The surface that the binder covered on its target, a DUF3783 domain-containing protein from Clostridium, was made up of one face of a helix, a neighbouring strand and the loop just beyond it. Hydrophobic side chains lay across this patch, with polar and charged groups among them. The binder was a nanobody (VHH) of 114 residues, numbered here sequentially along the chain, as is the target.

Target sequence: MTLNNDKLILIYGFNQEEIVNIGELVLSNKLVKFKVIDRHMGKMKIESIIQGLILPVAHGIVSNEKVVLFNNLDDEELEKTIKVFRNSVDRKTIFAVVTPTSIKWTFDDLLEHLVEERKWAERRKK

Starting nanobody: QVQLVESGGGLVQAGGSLRLSCAASGSLSDLVIMGWYRQAPGKQRELVAAIVNEDYIIYADSVKGRFTLSRDNAKNTVYLQMNSLKPEDTAVYYCNVMIEGQYWGQGTQVTVSS

Backbone model:
């Protein structure tokens, strides 16, 4: 895996109208480009998705979660993008940064981890 | 600057087929969305089908299974194959390209008689 420096936004779980709206947000706010994670891509590693690899794998994701992943955005880009998305997408949307560890996980594994982290954070909220 | 040339509309009987073409001139690098919208009299413009970032195709529920979007990258052209046409598909169909801004074609009339 050699080309994971690309600045990229990955989105999952949005319907057709929401995806078009996200495209408009990205363009009008000059945000980093995005890519859609399809429900059939759950067994793909995040790094493979970022590289644009296509695997003919018939493994569906059964999840109602909406997810936005940020790869290699700097702090200013990240803050701007989260602000724009938070004003426009479902409030239950999970936002997360791709890390050197998680980039090697499959999307299914990453999603499971993010859901568990949210449950943990909610228990500790003051 | 991007210019769009639409073709392929016309009159067809219900159950028939039409193929719309939209040829884009200019650079399509950093393409976000390219596809088709339609507007019937008295209705809002609605998405029909689009290619998102060159590798993901979306369809409105009302056309899924009947319409097929495809692209010829060598010609910078998208095609909308419309099968099993119904009178409710009657509309002006607009090509749309979202790159550094939105670009729209002039529209092509599709009329489906009962």

All structures and effects were computed rather than measured, by comparing predicted interfaces.

In the starting model, the nanobody's CDR1 set V32 against target G23 and F34, and I33 against target V20. In CDR2, V52 met target I19 and F34, N53 hydrogen-bonded to the backbone of target F34, D55 formed a salt bridge with target K35, and Y56 lay on target V36 and D38. Binder I58 and Y59 both engaged target Q16. From CDR3, M98 covered G23, E24 and L27 of the target helix. Each step modified the best design so far, the incumbent, and was judged against it.

In the first step, the interaction made by the Y59->G variant was predicted to keep about the strength of the starting design, which remained the incumbent. Binder residue 59 hydrogen-bonded to target Q16 through its backbone, and glycine did so just as tyrosine had. The aromatic ring was apparently dispensable.

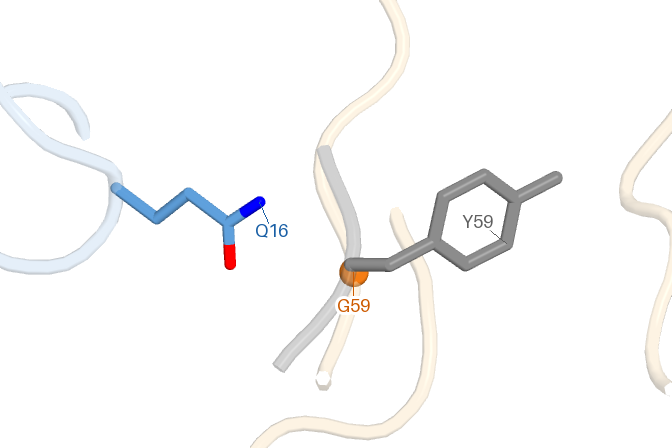
Y59->G beside target Q16, with the old side chain in gray, the new residue in orange and the target in blue. Throughout, dashed lines are the polar contacts of just the one model drawn; the text follows the consensus of the predictions, so the two can differ.

Carrying N53->T/Y56->A, the binder was greatly impaired in predicted binding. The substitutions replaced both the residue bonded to the target F34 backbone and the ring covering target V36 and D38. The variant could not be placed reliably, and the loss could not be divided between the two changes.

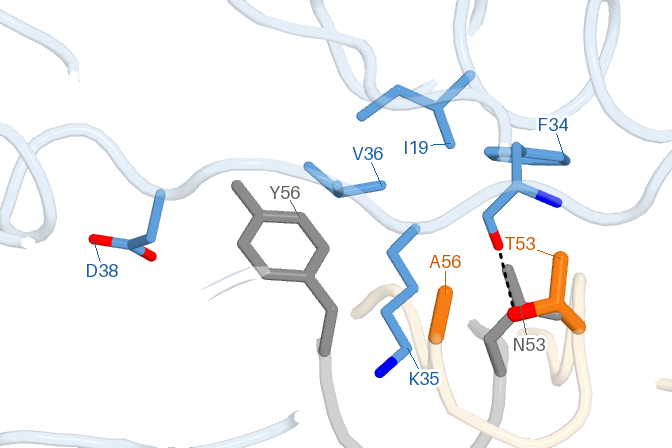
N53->T/Y56->A with target I19, F34, K35, V36 and D38.

The computed effect of V52->Y/N53->Y was to reduce target engagement relative to the incumbent. Two adjacent aromatic rings may have been too bulky where valine and asparagine had met target I19 and F34, although no dependable binding geometry emerged to confirm this.

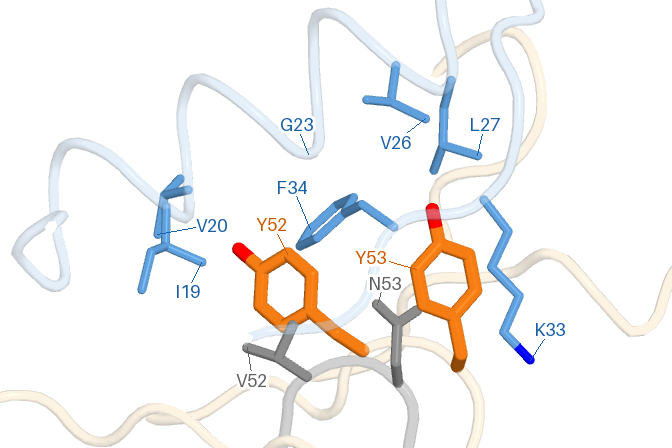
V52->Y/N53->Y among target residues including I19, G23, L27 and F34.

The N53->G/I58->V variant was expected to bind more weakly than the incumbent. Glycine removed the side chain next to the target strand, and valine shortened the one resting on target Q16. Added loop flexibility or lost packing could have been responsible, but the modelled arrangement was too uncertain to tell.

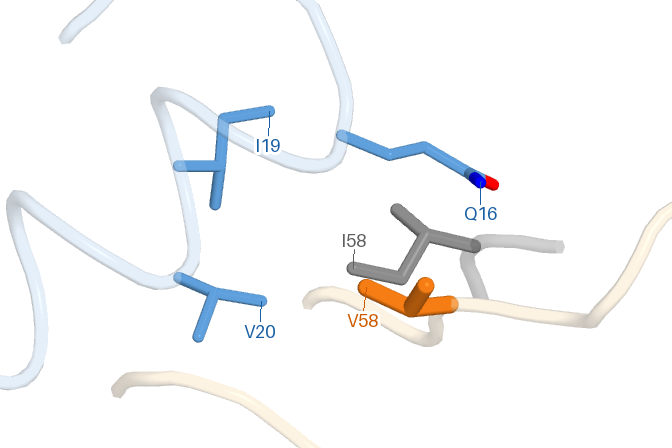
I58->V with target Q16, I19 and V20.

Next came Y56->V, which sharply worsened predicted binding and left the nanobody without a well-defined position. This single substitution isolated the contribution of the tyrosine. A short, branched side chain probably could not span target V36 and D38 as the ring had.

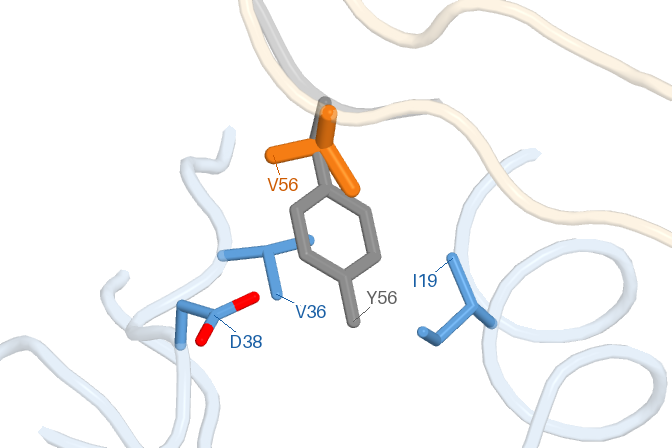
Y56->V, superimposed on the earlier design's pose, with target I19, V36 and D38.

The N53->S/E100->D variant gained greatly in predicted affinity and became the incumbent, so both substitutions were carried forward. Serine kept the hydrogen bond to the target F34 backbone, while aspartate in CDR3 only grazed target L27, as glutamate had. The smaller serine may have fitted more comfortably against the strand, but the unchanged contacts did not explain the gain, and neither substitution was tested alone.

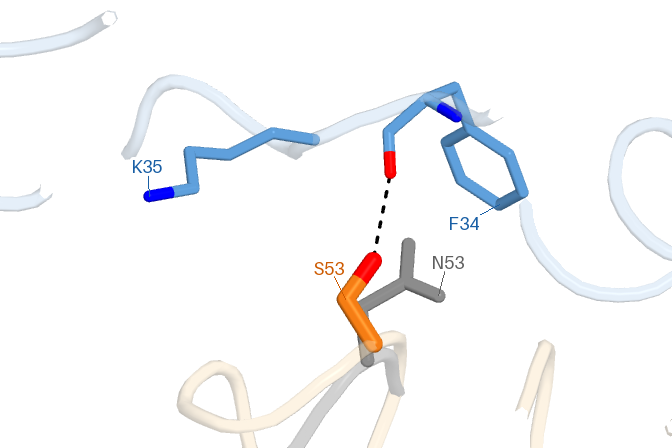
N53->S beside target F34 and K35.

With I33->L/I58->L, the modelled interaction stayed about as strong as that of the new incumbent, and the pair was not retained. Binder residue 33 drew back to a marginal contact with target V20, whereas residue 58 kept target Q16 and also reached I19. A small loss and a small gain in hydrophobic packing may have cancelled.

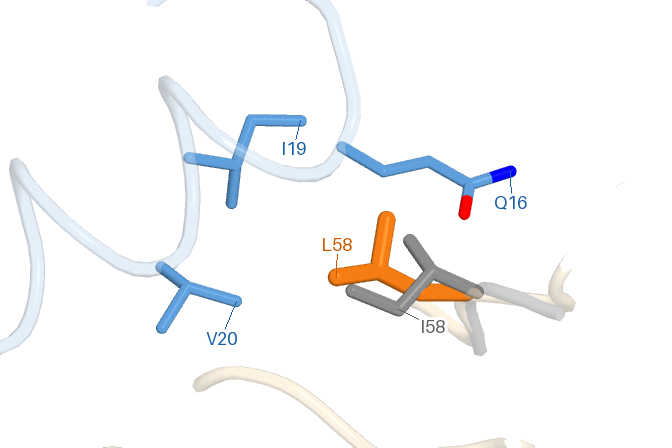
I58->L with target Q16, I19 and V20.

Bearing V52->R/Y56->N, the nanobody was predicted to bind far less well than the incumbent, and its placement was uncertain. Arginine put a long, charged side chain where valine had met the nonpolar target residues I19 and F34, and asparagine took away the ring over target V36. Either change could plausibly have disrupted the fit.

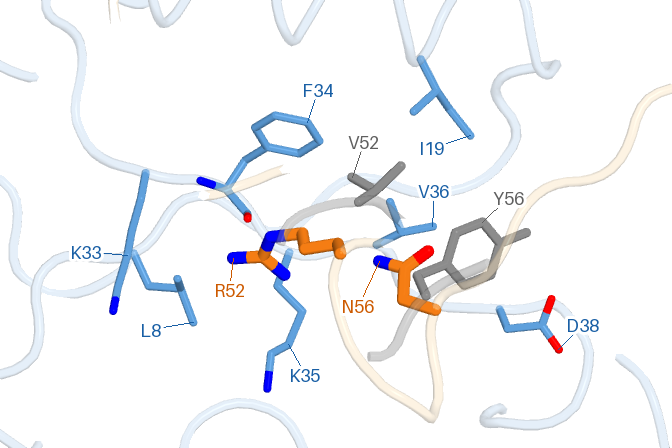
V52->R/Y56->N, overlaid on the earlier design's pose, with target residues including I19, F34, V36 and D38.

The effect of I33->K/Y56->F was a large fall in computed engagement. Lysine scarcely reached target V20, on which isoleucine had rested. Phenylalanine kept target V36 but exchanged D38 for I19, and binder S53 gained packing against target F34. The missing tyrosine hydroxyl, the loss of hydrophobic contact at binder position 33, or both may have outweighed the new contacts.

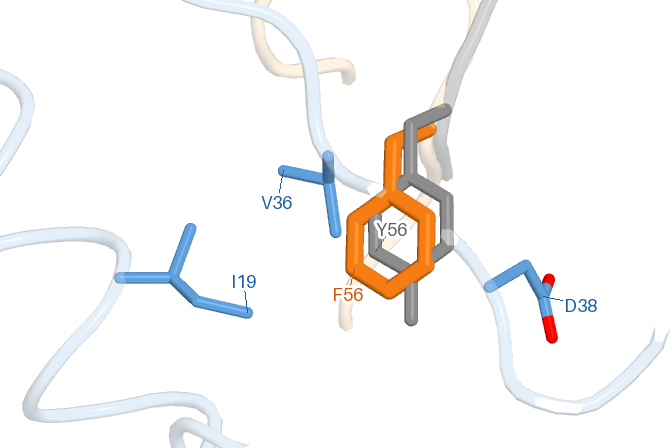
Y56->F with target I19, V36 and D38.

The V52->L variant was expected to show much weaker binding than the incumbent. Leucine gave up target I19 and F34 and lay against V36 instead, while binder E54 came into contact with target K35. Since the side chain remained hydrophobic, the likely problem was shape, with the space between helix and strand suiting the more compact valine.

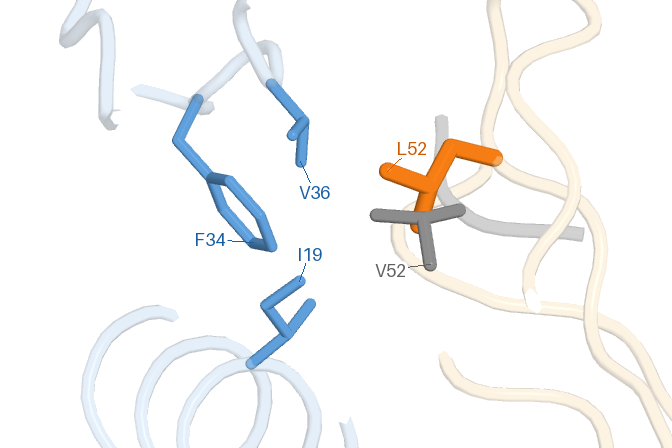
V52->L with target I19, F34 and V36.

Another step introduced I58->N, which severely worsened predicted binding and yielded no trustworthy model of the complex. Isoleucine had leaned on target Q16. Although glutamine ends in an amide, its methylene groups offer a nonpolar surface, which may be why an aliphatic partner served better than a polar one.

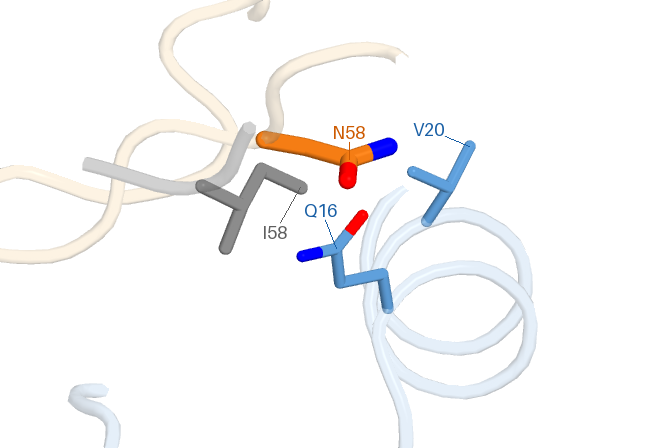
I58->N with target Q16 and V20.

The Y56->W variant lost a great deal of predicted affinity. Tryptophan covered target V36 and D38 just as tyrosine had, so the contacts offered no explanation. Aromatic character alone was evidently insufficient, and the size of the ring or the position of its polar group may have mattered.

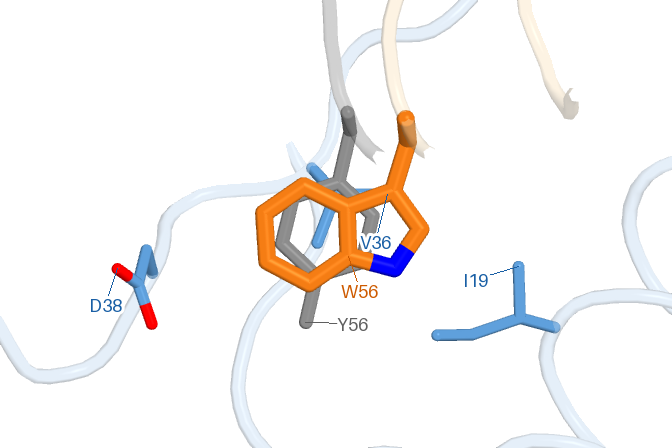
Y56->W with target I19, V36 and D38.

The interaction made by Y56->P/G101->S was computed to be far weaker than the incumbent's, with no clear docking arrangement. Proline removed the ring from target V36 and D38 and would also constrain the CDR2 backbone. Binder G101 had only brushed target L27. The earlier losses at position 56 made proline the likelier cause, though serine could have contributed.

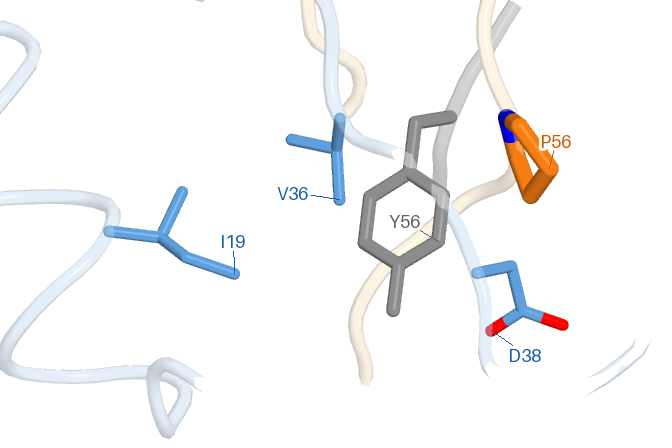
Y56->P, placed on the earlier design's pose, with target I19, V36 and D38.

Carrying V32->I, the binder improved in predicted binding and became the incumbent, with S53 and D100 retained. Isoleucine stayed on target G23 and traded F34 for L27, and binder M98 regained the contact with G23 seen in the starting model. Glycine leaves a shallow hollow on a helix face, and the extra carbon probably helped to cover it while reaching the leucine one turn away.

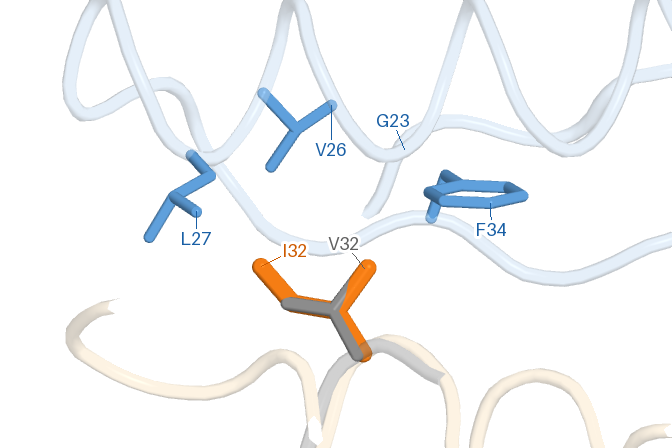
V32->I with target G23, V26, L27 and F34.

The substitutions M98->L/I99->L left modelled engagement comparable to that of this incumbent and were not adopted. Binder L98 held target G23 and E24 but no longer lay against L27, while residue 99 remained at the fringe of target L27. Leucine seemed to cover enough of the helix to stand in for methionine.

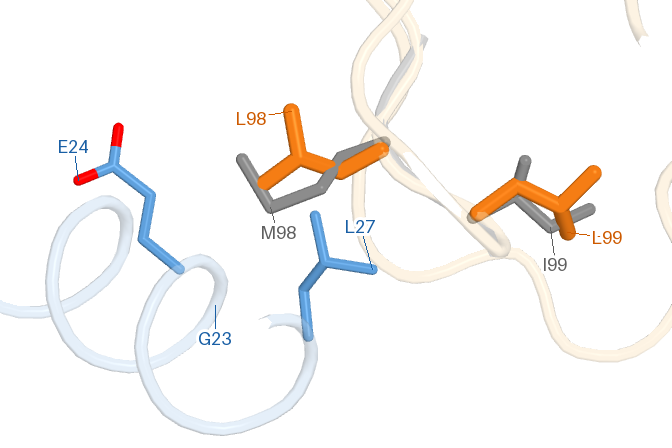
M98->L/I99->L with target G23, E24 and L27.

On its own, I99->L was expected to give binding on a par with the incumbent, which stayed in place. Both isomers made only glancing contact with target L27, so there was presumably little to gain or lose.

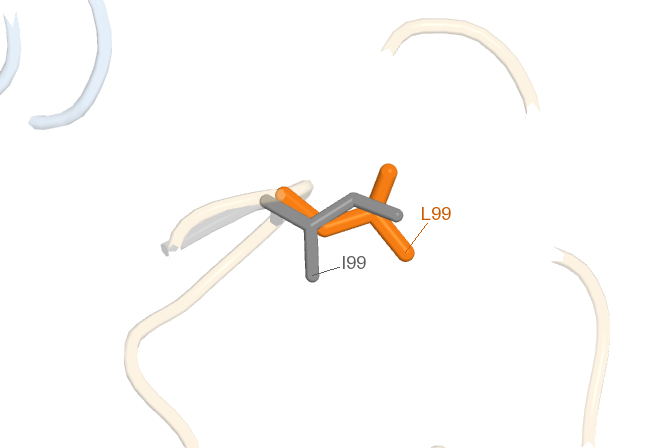
I99->L, with no target residue near enough to be drawn.

The next step brought Y56->K, which worsened predicted binding. Lysine still lay on target V36 and formed a salt bridge with D38, where tyrosine had simply packed, and binder S53 gained contact with target K35. The loss was smaller than with valine or tryptophan, so the charge pair may have partly compensated for the missing tyrosine ring.

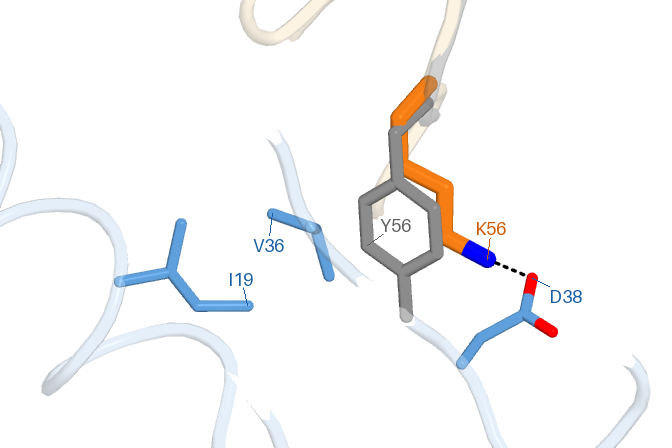
Y56->K with target I19, V36 and D38.

The M98->L variant roughly kept the incumbent's predicted affinity and did not displace it. Here leucine contacted target E24 and L27 and let go of G23. Together with the earlier paired variant, this suggested that a hydrophobic residue at binder position 98 could settle on the helix in more than one way.

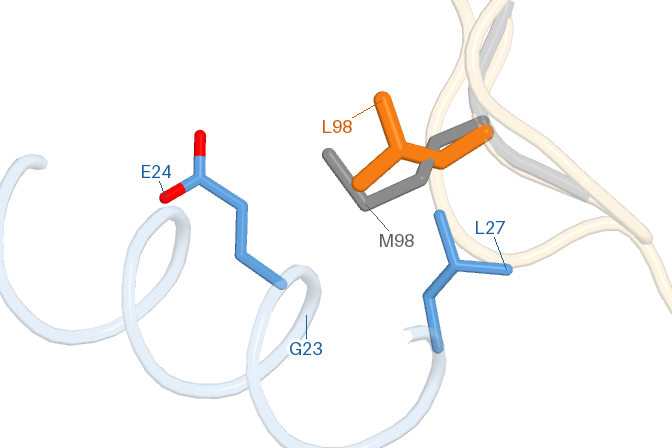
M98->L with target G23, E24 and L27.

The interaction made by S53->Q/D100->K lost much of its computed strength. In the incumbent, binder S53 by then only skimmed target F34 and K35, whereas glutamine both lay against F34 and hydrogen-bonded to its backbone. Lysine, like aspartate, hardly met target L27. These contacts did not account for the loss, which might have come from the larger side chain in CDR2, the charge reversal in CDR3, or both.

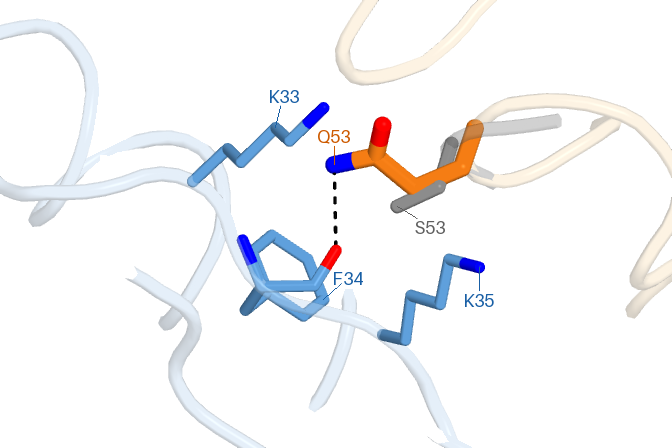
S53->Q with target K33, F34 and K35.

The best design overall carried V32->I/N53->S/E100->D. It was predicted to bind far better than the starting nanobody, and its interface was modelled with moderate confidence.

Final nanobody: QVQLVESGGGLVQAGGSLRLSCAASGSLSDLIIMGWYRQAPGKQRELVAAIVSEDYIIYADSVKGRFTLSRDNAKNTVYLQMNSLKPEDTAVYYCNVMIDGQYWGQGTQVTVSS

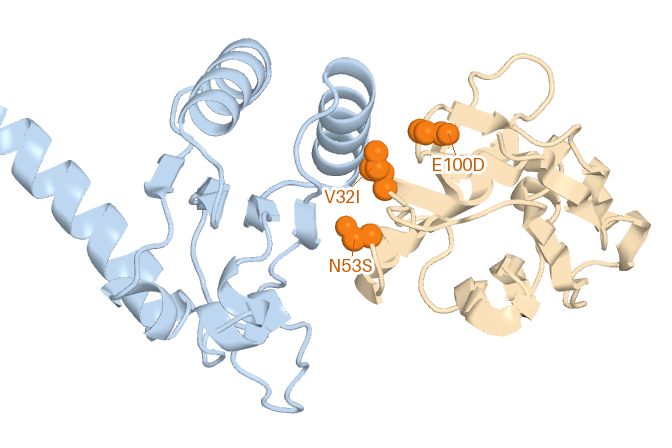
The whole final complex, with the target in pale blue, the binder in pale orange and the side chains changed by V32->I/N53->S/E100->D as orange spheres.

On this target, the predictions favoured closely fitted, mostly hydrophobic side chains. Along the helix, they preferred isoleucine to valine at binder position 32, over target G23 and L27, and accepted methionine or leucine at binder position 98. Isoleucines at binder positions 33 and 58 covered target V20 and Q16, and a pair of leucines served about equally. Toward the strand, the preferences were narrower: a compact valine at binder position 52 against target I19 and F34, and tyrosine at position 56 across target V36 and D38, which no replacement matched. Binder S53 and D100 were favoured as a pair, though their separate roles remained unknown, while position 59 appeared to need only its backbone.

The predictions argued against enlarging binder residue 52, replacing Y56, or putting the polar asparagine at position 58. Lysine at binder position 33 or 100 also warranted caution, although each was tested only alongside another substitution. An added hydrogen bond or salt bridge was no guarantee of better predicted binding.